Target, a cellulose binding domain-containing protein from Mycobacterium: MISQWNTGFVANYEIANTGSTALDGWKLEFDLPADESVTRAWSSKLSKTGTHYVLTPESYNTTIAPGSSVTVGFQAAQTSTYSAPANCQLNGESCGDGPAPTASVRH

Starting nanobody binder, numbered sequentially along the chain: QVQLVESGGGLVQSGDSLRLSCTASGREFSFQIMGWYRQAPGKRRELVADILNDWPPRYADSVKGRFTISRDNTKDTVYLQMNSLKPEDTAVYYCNAENLKEGVDYWGKGTQVTVSS

Structure prediction before any mutation:
Amino acid sequence: MISQWNTGFVANYEIANTGSTALDGWKLEFDLPADESVTRAWSSKLSKTGTHYVLTPESYNTTIAPGSSVTVGFQAAQTSTYSAPANCQLNGESCGDGPAPTASVRH
Amino acid sequence: QVQLVESGGGLVQSGDSLRLSCTASGREFSFQIMGWYRQAPGKRRELVADILNDWPPRYADSVKGRFTISRDNTKDTVYLQMNSLKPEDTAVYYCNAENLKEGVDYWGKGTQVTVSS
């Protein structure tokens, strides 16, 4: 889910385990254009390389039980026209399509 | 003008609990972030916990597992449940509310929490 204004936006993602076994460890990745940048992250550890961003678990949300989910999110600044995060991957698989781990990203 | 009013501080013993509350009053705004900071004598003000909208909160490492932040957006109120208090938690606790869309934030005057051993 994304909420935006002229100078920035907030975005959250639900990482859901729809499988029958625990998901142990997750990594959420995305790109932002150069005129956008993540300034704060919630429920996740943030790192970046250039315009590529990575969210990884905190100690308390590393494992997702079957049928459960983890919500993570960030605040971003923007200096130009809003562009949504692109090239979303969860554990190396495209978010919301293709054969992915038993977790999914929700808008 | 927006004012943040804290309550619930006091003097307690090590191991006790306290619940802080903070209500925004004055001109109505939508605050995306509400939270608590603290400042012990001779120390810098540090984040204790905050919450963006209804997202899962953030906590300082020193309070994880002991403190719980919550907010009631219908009342512009944020709470801090502080359990298993330690003398190291002694500080003035400040409420903070951020309007990210306007790029402004507001601070309360603070409430004293003192934990004796």

All structures here, and all judgments of whether a mutation helps, harms or preserves binding, are computed rather than measured.

## Design 1: K101E

K101, in the binder's CDR3, rests against target W5, and K101E reverses its charge. The expectation is that this leaves binding about the same, so the starting design is retained. E101 still lies against W5. Both side chains have a short run of methylene groups, which probably matters more to the tryptophan than the charge at the tip.

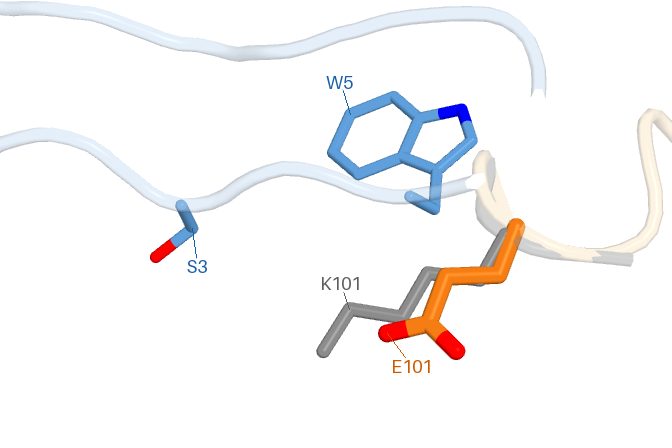
K101E beside target S3 and W5, with the old side chain gray, the new one orange and target residues blue. These views use one predicted model apiece and draw its polar contacts as dashes; the discussion ignores those that don't recur across predictions.

## Design 2: L52V/K101R

L52, in CDR2, packs against target V10 and W42, while K101 touches W5. In the model, binding after L52V/K101R falls far below that of the starting design. No reliable bound structure emerges. Valine may be too short to fill leucine's place, but the effect of the arginine cannot be separated out.

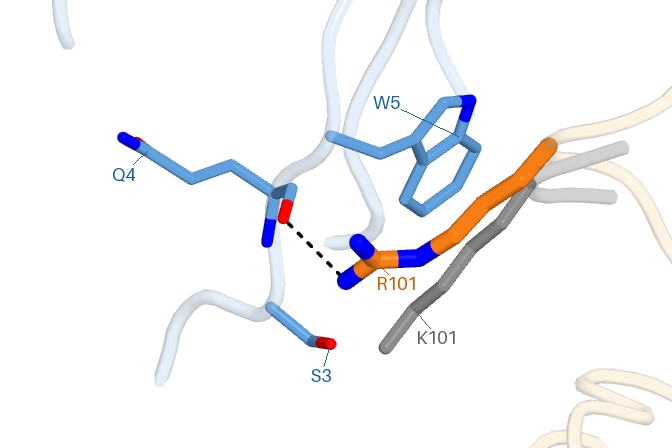
K101R with target S3, Q4 and W5.

## Design 3: I51F/R58G

Both mutations lie in the binder's CDR2. I51 only grazes target W42, whereas R58 packs against it, close to the like charge of target R40. The predicted verdict on I51F/R58G is strongly detrimental, and the binder's placement becomes uncertain. Glycine removes the charge repulsion but also all side-chain packing, which may be a poor trade. The bulky F51 could also disturb the loop.

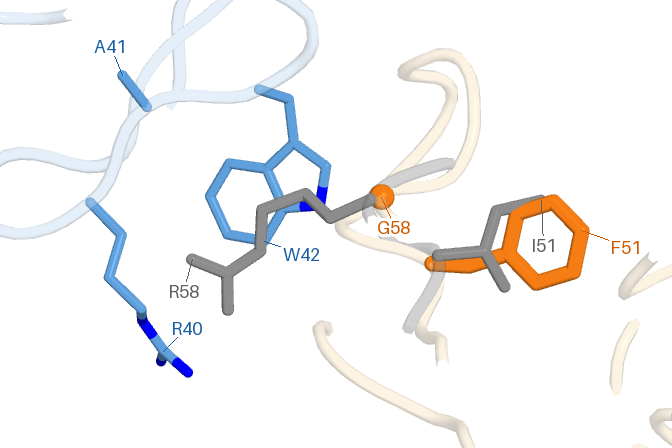
R58G and I51F laid onto the earlier design's pose, with target R40, A41 and W42.

## Design 4: P56S/R58P

Binder P56 sits against target T71, and R58 against W42. This pair of mutations, which moves a proline two places along CDR2, is expected to weaken binding greatly. The model finds no dependable pose. Proline at 58 restricts the backbone and lacks arginine's reach, a plausible cause, although P56S may contribute.

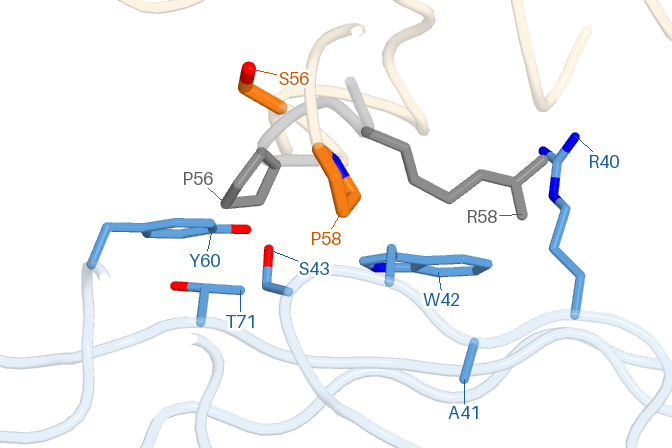
R58P and P56S with target R40, A41, W42, S43, Y60 and T71.

## Design 5: P56G/P57K

P56G/P57K replaces two consecutive CDR2 prolines: P56, which packs against target T71, and P57, which brushes W42, S43 and Y60. Relative to the starting design, modelled binding moves sharply upward, and this becomes the best design so far.

G56 hardly touches the target, but the backbone of K57 now hydrogen-bonds to target S43, including a main-chain pairing. Binder W55 gains T71 while giving up V10, A11 and W42, and R58 gains A41. Proline has no amide hydrogen to donate and little freedom to turn, so removing both probably lets the loop settle against S43. Neither mutation can be credited alone.

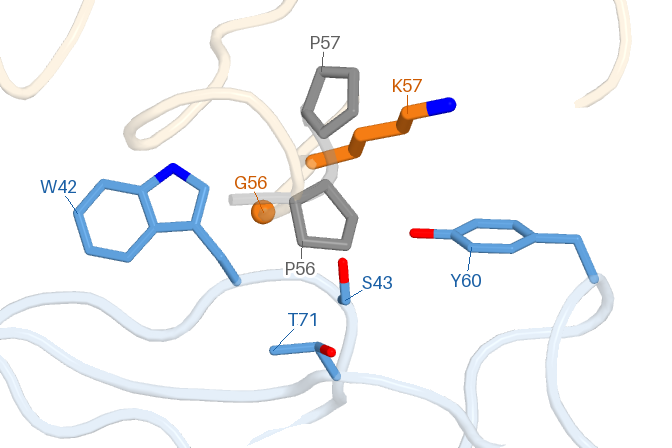
P57K and P56G with target W42, S43, Y60 and T71.

## Design 6: I33V/K101E

I33, in the binder's CDR1, packs against target W42, and K101 against W5. The computed verdict on I33V/K101E is beneficial, and both mutations join the best design so far. V33 and E101 keep those contacts, and binder D50 gains a salt bridge to target R40. The smaller valine may give that pair room to meet. K101E made little difference earlier, which points toward I33V, although CDR2 has changed since then.

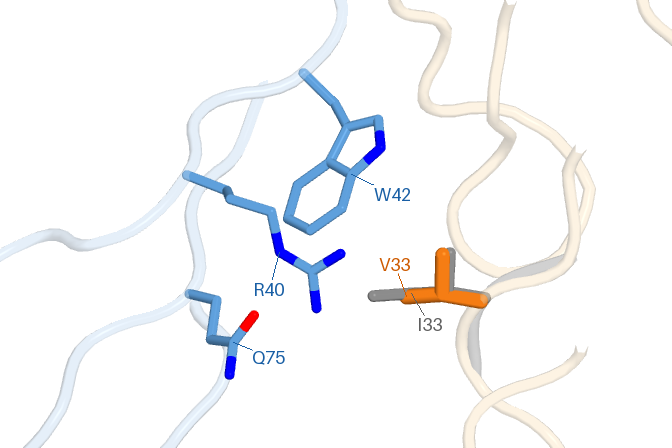
I33V with target R40, W42 and Q75.

## Design 7: L100F

L100, in CDR3, packs against target W5 and Q75, and its backbone hydrogen-bonds to W5. The prediction is that L100F weakens binding, so leucine stays. F100 keeps both packing partners and reaches target V10, but the hydrogen bond disappears and binder E101 loses W5. The larger ring seems to displace the loop, costing more than the added contact returns.

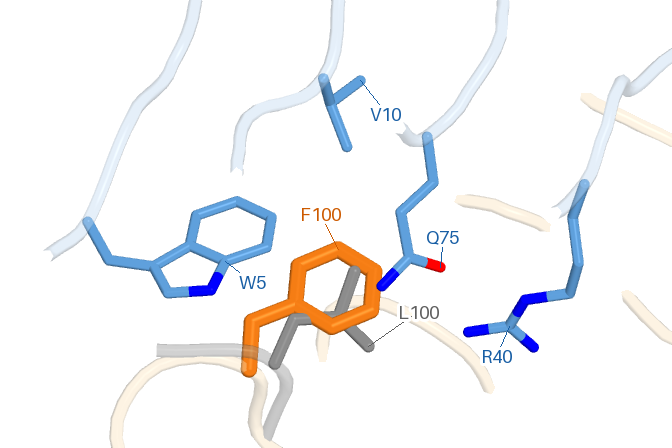
L100F with target W5, V10, R40 and Q75.

## Design 8: W55E/R58Y

Binder W55 lies across target N12, T71, V72 and G73, with a backbone hydrogen bond to S43, while R58 covers R40, A41 and W42. After W55E/R58Y, modelled binding drops far below that of the best design so far, with no trustworthy pose. Glutamate is probably a poor substitute for a broad ring on this uncharged stretch of strands, though R58Y may share the cost.

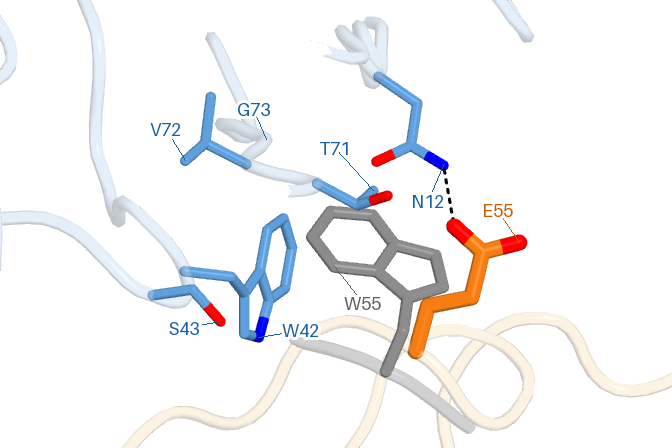
W55E with target N12, W42, S43, T71, V72 and G73.

## Design 9: L52M/G56V

Binder L52 contacts target V10 and W42, while G56 only skims W42 and S43. The predicted effect of L52M/G56V is severely detrimental. M52 keeps leucine's partners, V56 packs against W42, T71 and V72, and binder D50 adds packing on W42. However, W55 loses N12, V72 and G73. The valine appears to intrude on the tryptophan's space, although methionine's part is unresolved.

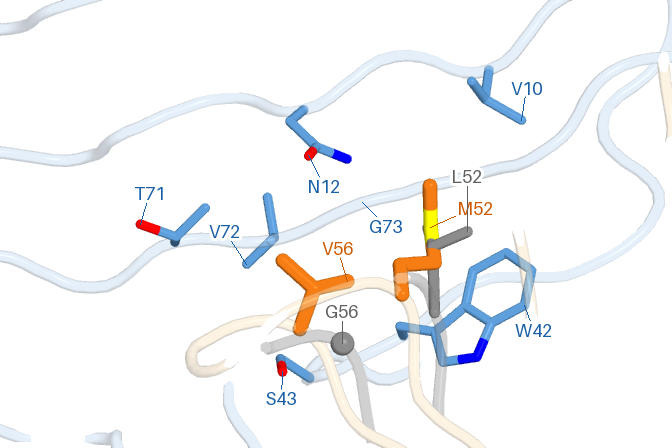
G56V and L52M with target V10, N12, W42, S43, T71, V72 and G73.

## Design 10: L100S

L100S puts a small polar residue in place of the leucine that packs against target W5 and Q75. It is expected to weaken binding substantially. S100 still touches W5 but loses both Q75 and the backbone hydrogen bond to W5. Taken with L100F, this suggests that the site prefers a medium-sized nonpolar side chain that fills the space without shifting the backbone.

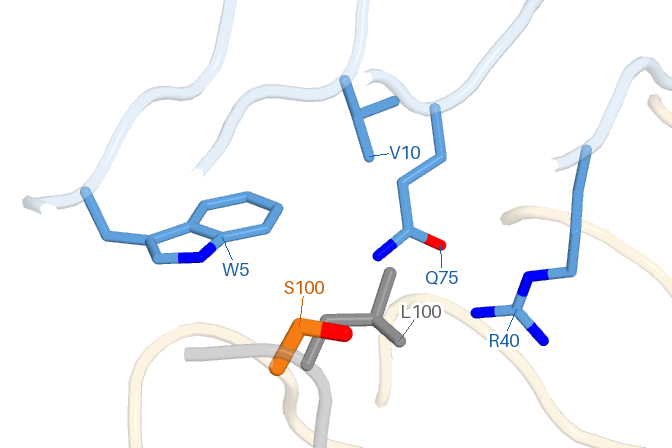
L100S with target W5, V10, R40 and Q75.

## Design 11: D50F/L100S

D50, in CDR2, forms a salt bridge with target R40 and a hydrogen bond with W42, and L100 contacts W5 and Q75. In the model, binding after D50F/L100S falls steeply, and no convincing complex forms. Phenylalanine can make neither of aspartate's polar interactions. Yet L100S alone is already very damaging, so this design says little about position 50.

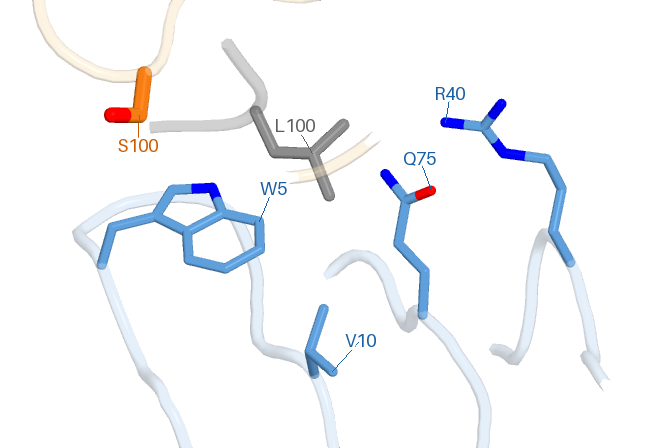
L100S laid onto the earlier design's pose, with target W5, V10, R40 and Q75.

## Design 12: R58H/E98D

Binder R58 packs along target R40, A41 and W42, while E98, in CDR3, forms a salt bridge with R40. The computed verdict on R58H/E98D is strongly unfavorable. D98 preserves the bridge, but H58 makes only glancing contact with A41 and W42. The lost packing is the likelier cause, implying that arginine's long side chain is worth keeping despite the nearby positive charge.

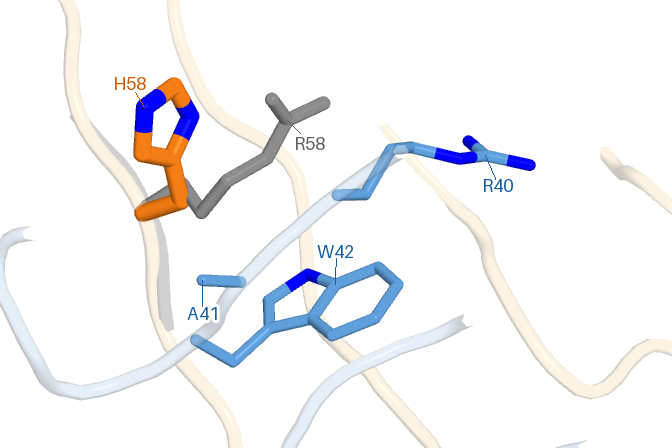
R58H with target R40, A41 and W42.

## Design 13: G56Y

G56Y places a large ring where the binder's glycine scarcely touches target W42 and S43. The expectation is that binding becomes much weaker.

Y56 hydrogen-bonds to target N12 and packs against W42, T71, V72 and G73. Binder D50 also gains packing on W42, and E101 a hydrogen bond to S3. But W55 loses N12, T71 and V72. This single mutation shows that new contacts need not improve a design: the tyrosine apparently takes over a surface that the tryptophan fits better.

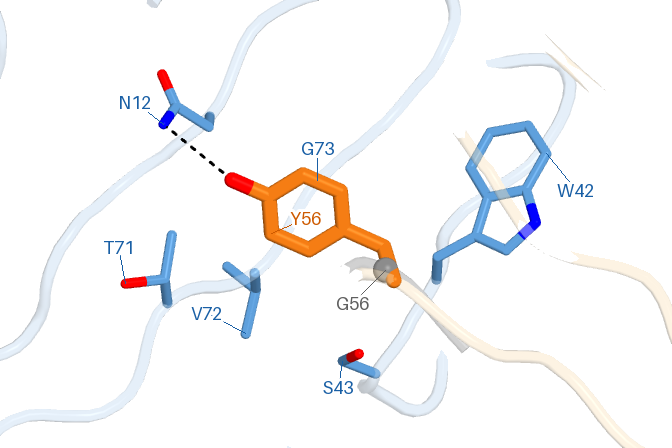
G56Y with target N12, W42, S43, T71, V72 and G73.

## Design 14: D50N/G56H

D50N removes the binder charge that pairs with target R40, and G56H enlarges the glycine near W42 and S43. Compared with the best design so far, predicted binding moves far downward. N50 packs against W42 but loses the salt bridge and hydrogen bond. H56 hydrogen-bonds to N12 and S43 and packs against W42, T71 and V72, while binder W55 loses N12, V72 and G73. Either the lost charge pairing or the displaced tryptophan could explain the result.

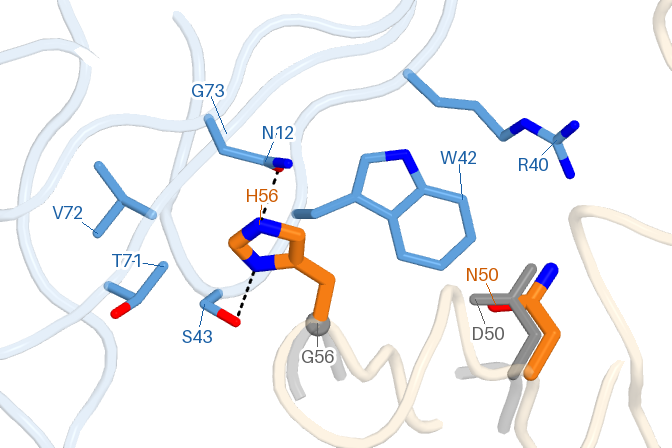
G56H and D50N with target N12, R40, W42, S43, T71, V72 and G73.

## Design 15: G56F/E101N

Binder G56 lies lightly against target W42 and S43, and E101 rests on W5. The model rates G56F/E101N as highly detrimental and cannot place the binder with confidence. Crowding of W55 would fit the other enlargements of G56, but there are no reliable contacts to confirm it, and E101N is untested alone.

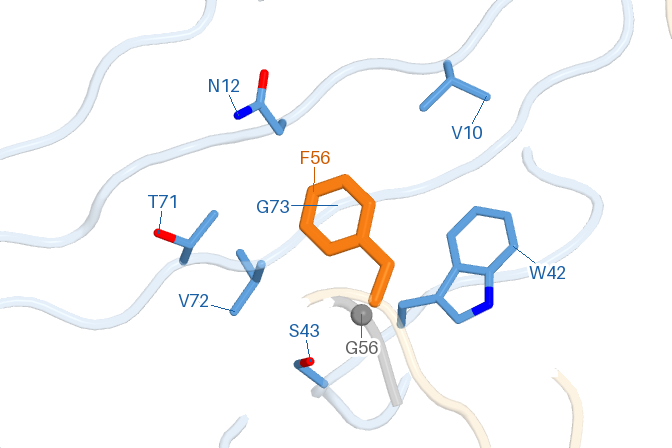
G56F with target V10, N12, W42, S43, T71, V72 and G73.

## Design 16: L52I

L52I changes the branching, but not the size, of the binder side chain against target V10 and W42. It is predicted to strengthen binding and is carried into the best design so far. I52 keeps both partners, and binder W55 regains its contact with W42. Isoleucine's shape probably lets the two tryptophans meet. The shorter valine and unbranched methionine appeared only alongside other mutations, so the comparison with them is less certain.

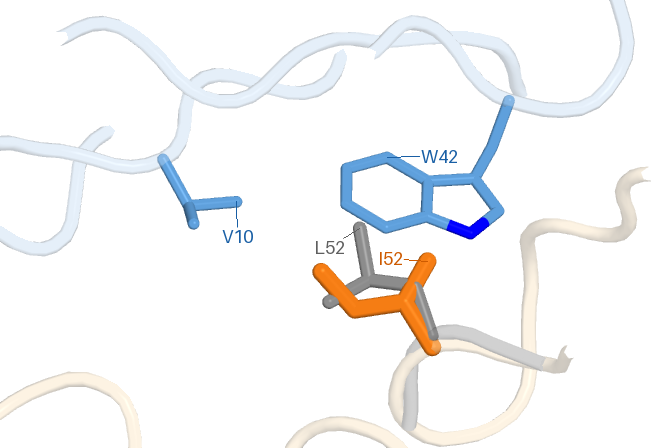
L52I with target V10 and W42.

## Design 17: Y59S/E98D

Y59, in the binder's CDR2, just brushes target Y60, and E98 pairs with R40. After Y59S/E98D, modelled binding moves neither clearly up nor down, and the mutations are not kept. S59 has no consistent target contact, while D98 maintains the salt bridge. The tyrosine seems dispensable and either acid seems adequate at 98, which supports R58H as the main liability in design 12.

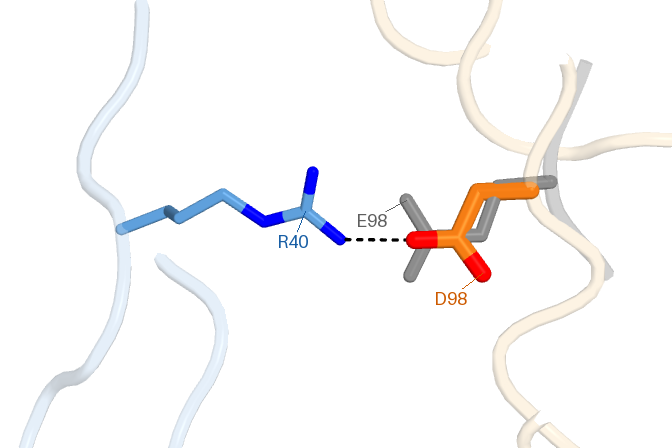
E98D with target R40.

## Design 18: D50Y/R58Q

Binder D50 makes polar contacts with target R40 and W42, and R58 packs along R40, A41 and W42. The predicted verdict on D50Y/R58Q is markedly detrimental.

Y50 packs against R40 and W42 and hydrogen-bonds to the A41 backbone. Q58 touches W42 and hydrogen-bonds to target E58 and the backbones of S43 and S44. However, the salt bridge from position 50 is gone, binder V33 loses W42, and W55 loses T71 and V72. The new hydrogen bonds apparently cannot repay these losses, whichever mutation causes more of the harm.

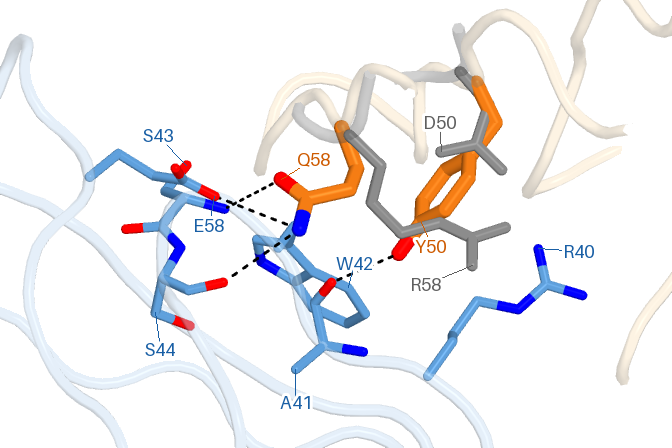
R58Q and D50Y with target R40, A41, W42, S43, S44 and E58.

## The best design

Design 16, carrying I33V/L52I/P56G/P57K/K101E, is the best overall. It is predicted to bind far better than the starting nanobody, and its interface is modelled with confidence.

Final sequence: QVQLVESGGGLVQSGDSLRLSCTASGREFSFQVMGWYRQAPGKRRELVADIINDWGKRYADSVKGRFTISRDNTKDTVYLQMNSLKPEDTAVYYCNAENLEEGVDYWGKGTQVTVSS

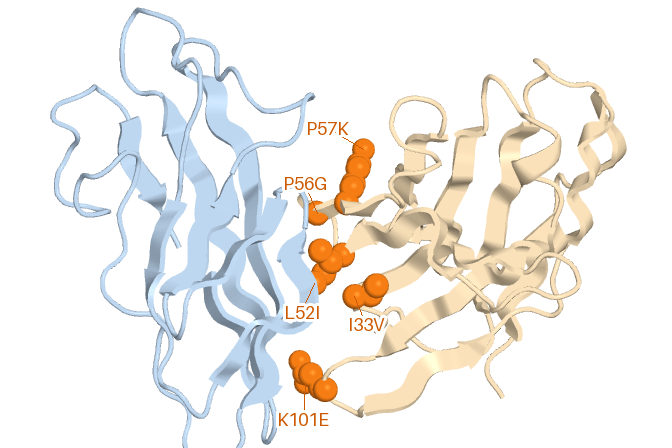
The final complex, with the target pale blue, the binder pale orange and side chains that differ from the start as orange spheres.

## What the target wants

The predictions favor a binder that surrounds target W42 with closely fitted side chains: valine at 33, isoleucine at 52, tryptophan at 55 and arginine at 58. W55 also covers target N12, T71, V72 and G73. Beside it, the favored arrangement is glycine at 56, which leaves it room, and a backbone at 57 free to hydrogen-bond with target S43.

Target R40 is best met by acids, with aspartate at binder position 50 and either glutamate or aspartate at 98. Binder K64 forms another salt bridge, to target E58, though its value is untested. Against target W5 and Q75, the model prefers leucine at 100 to either phenylalanine or serine, while 101 accepts lysine or glutamate.

The predictions disfavor the original proline pair, bulky side chains at 56 and resizing L100. Every design that replaces D50, W55 or R58 also fares much worse, although each carries a second mutation. Above all, they discourage gaining new contacts at the expense of W55's packing or the backbone hydrogen bonds.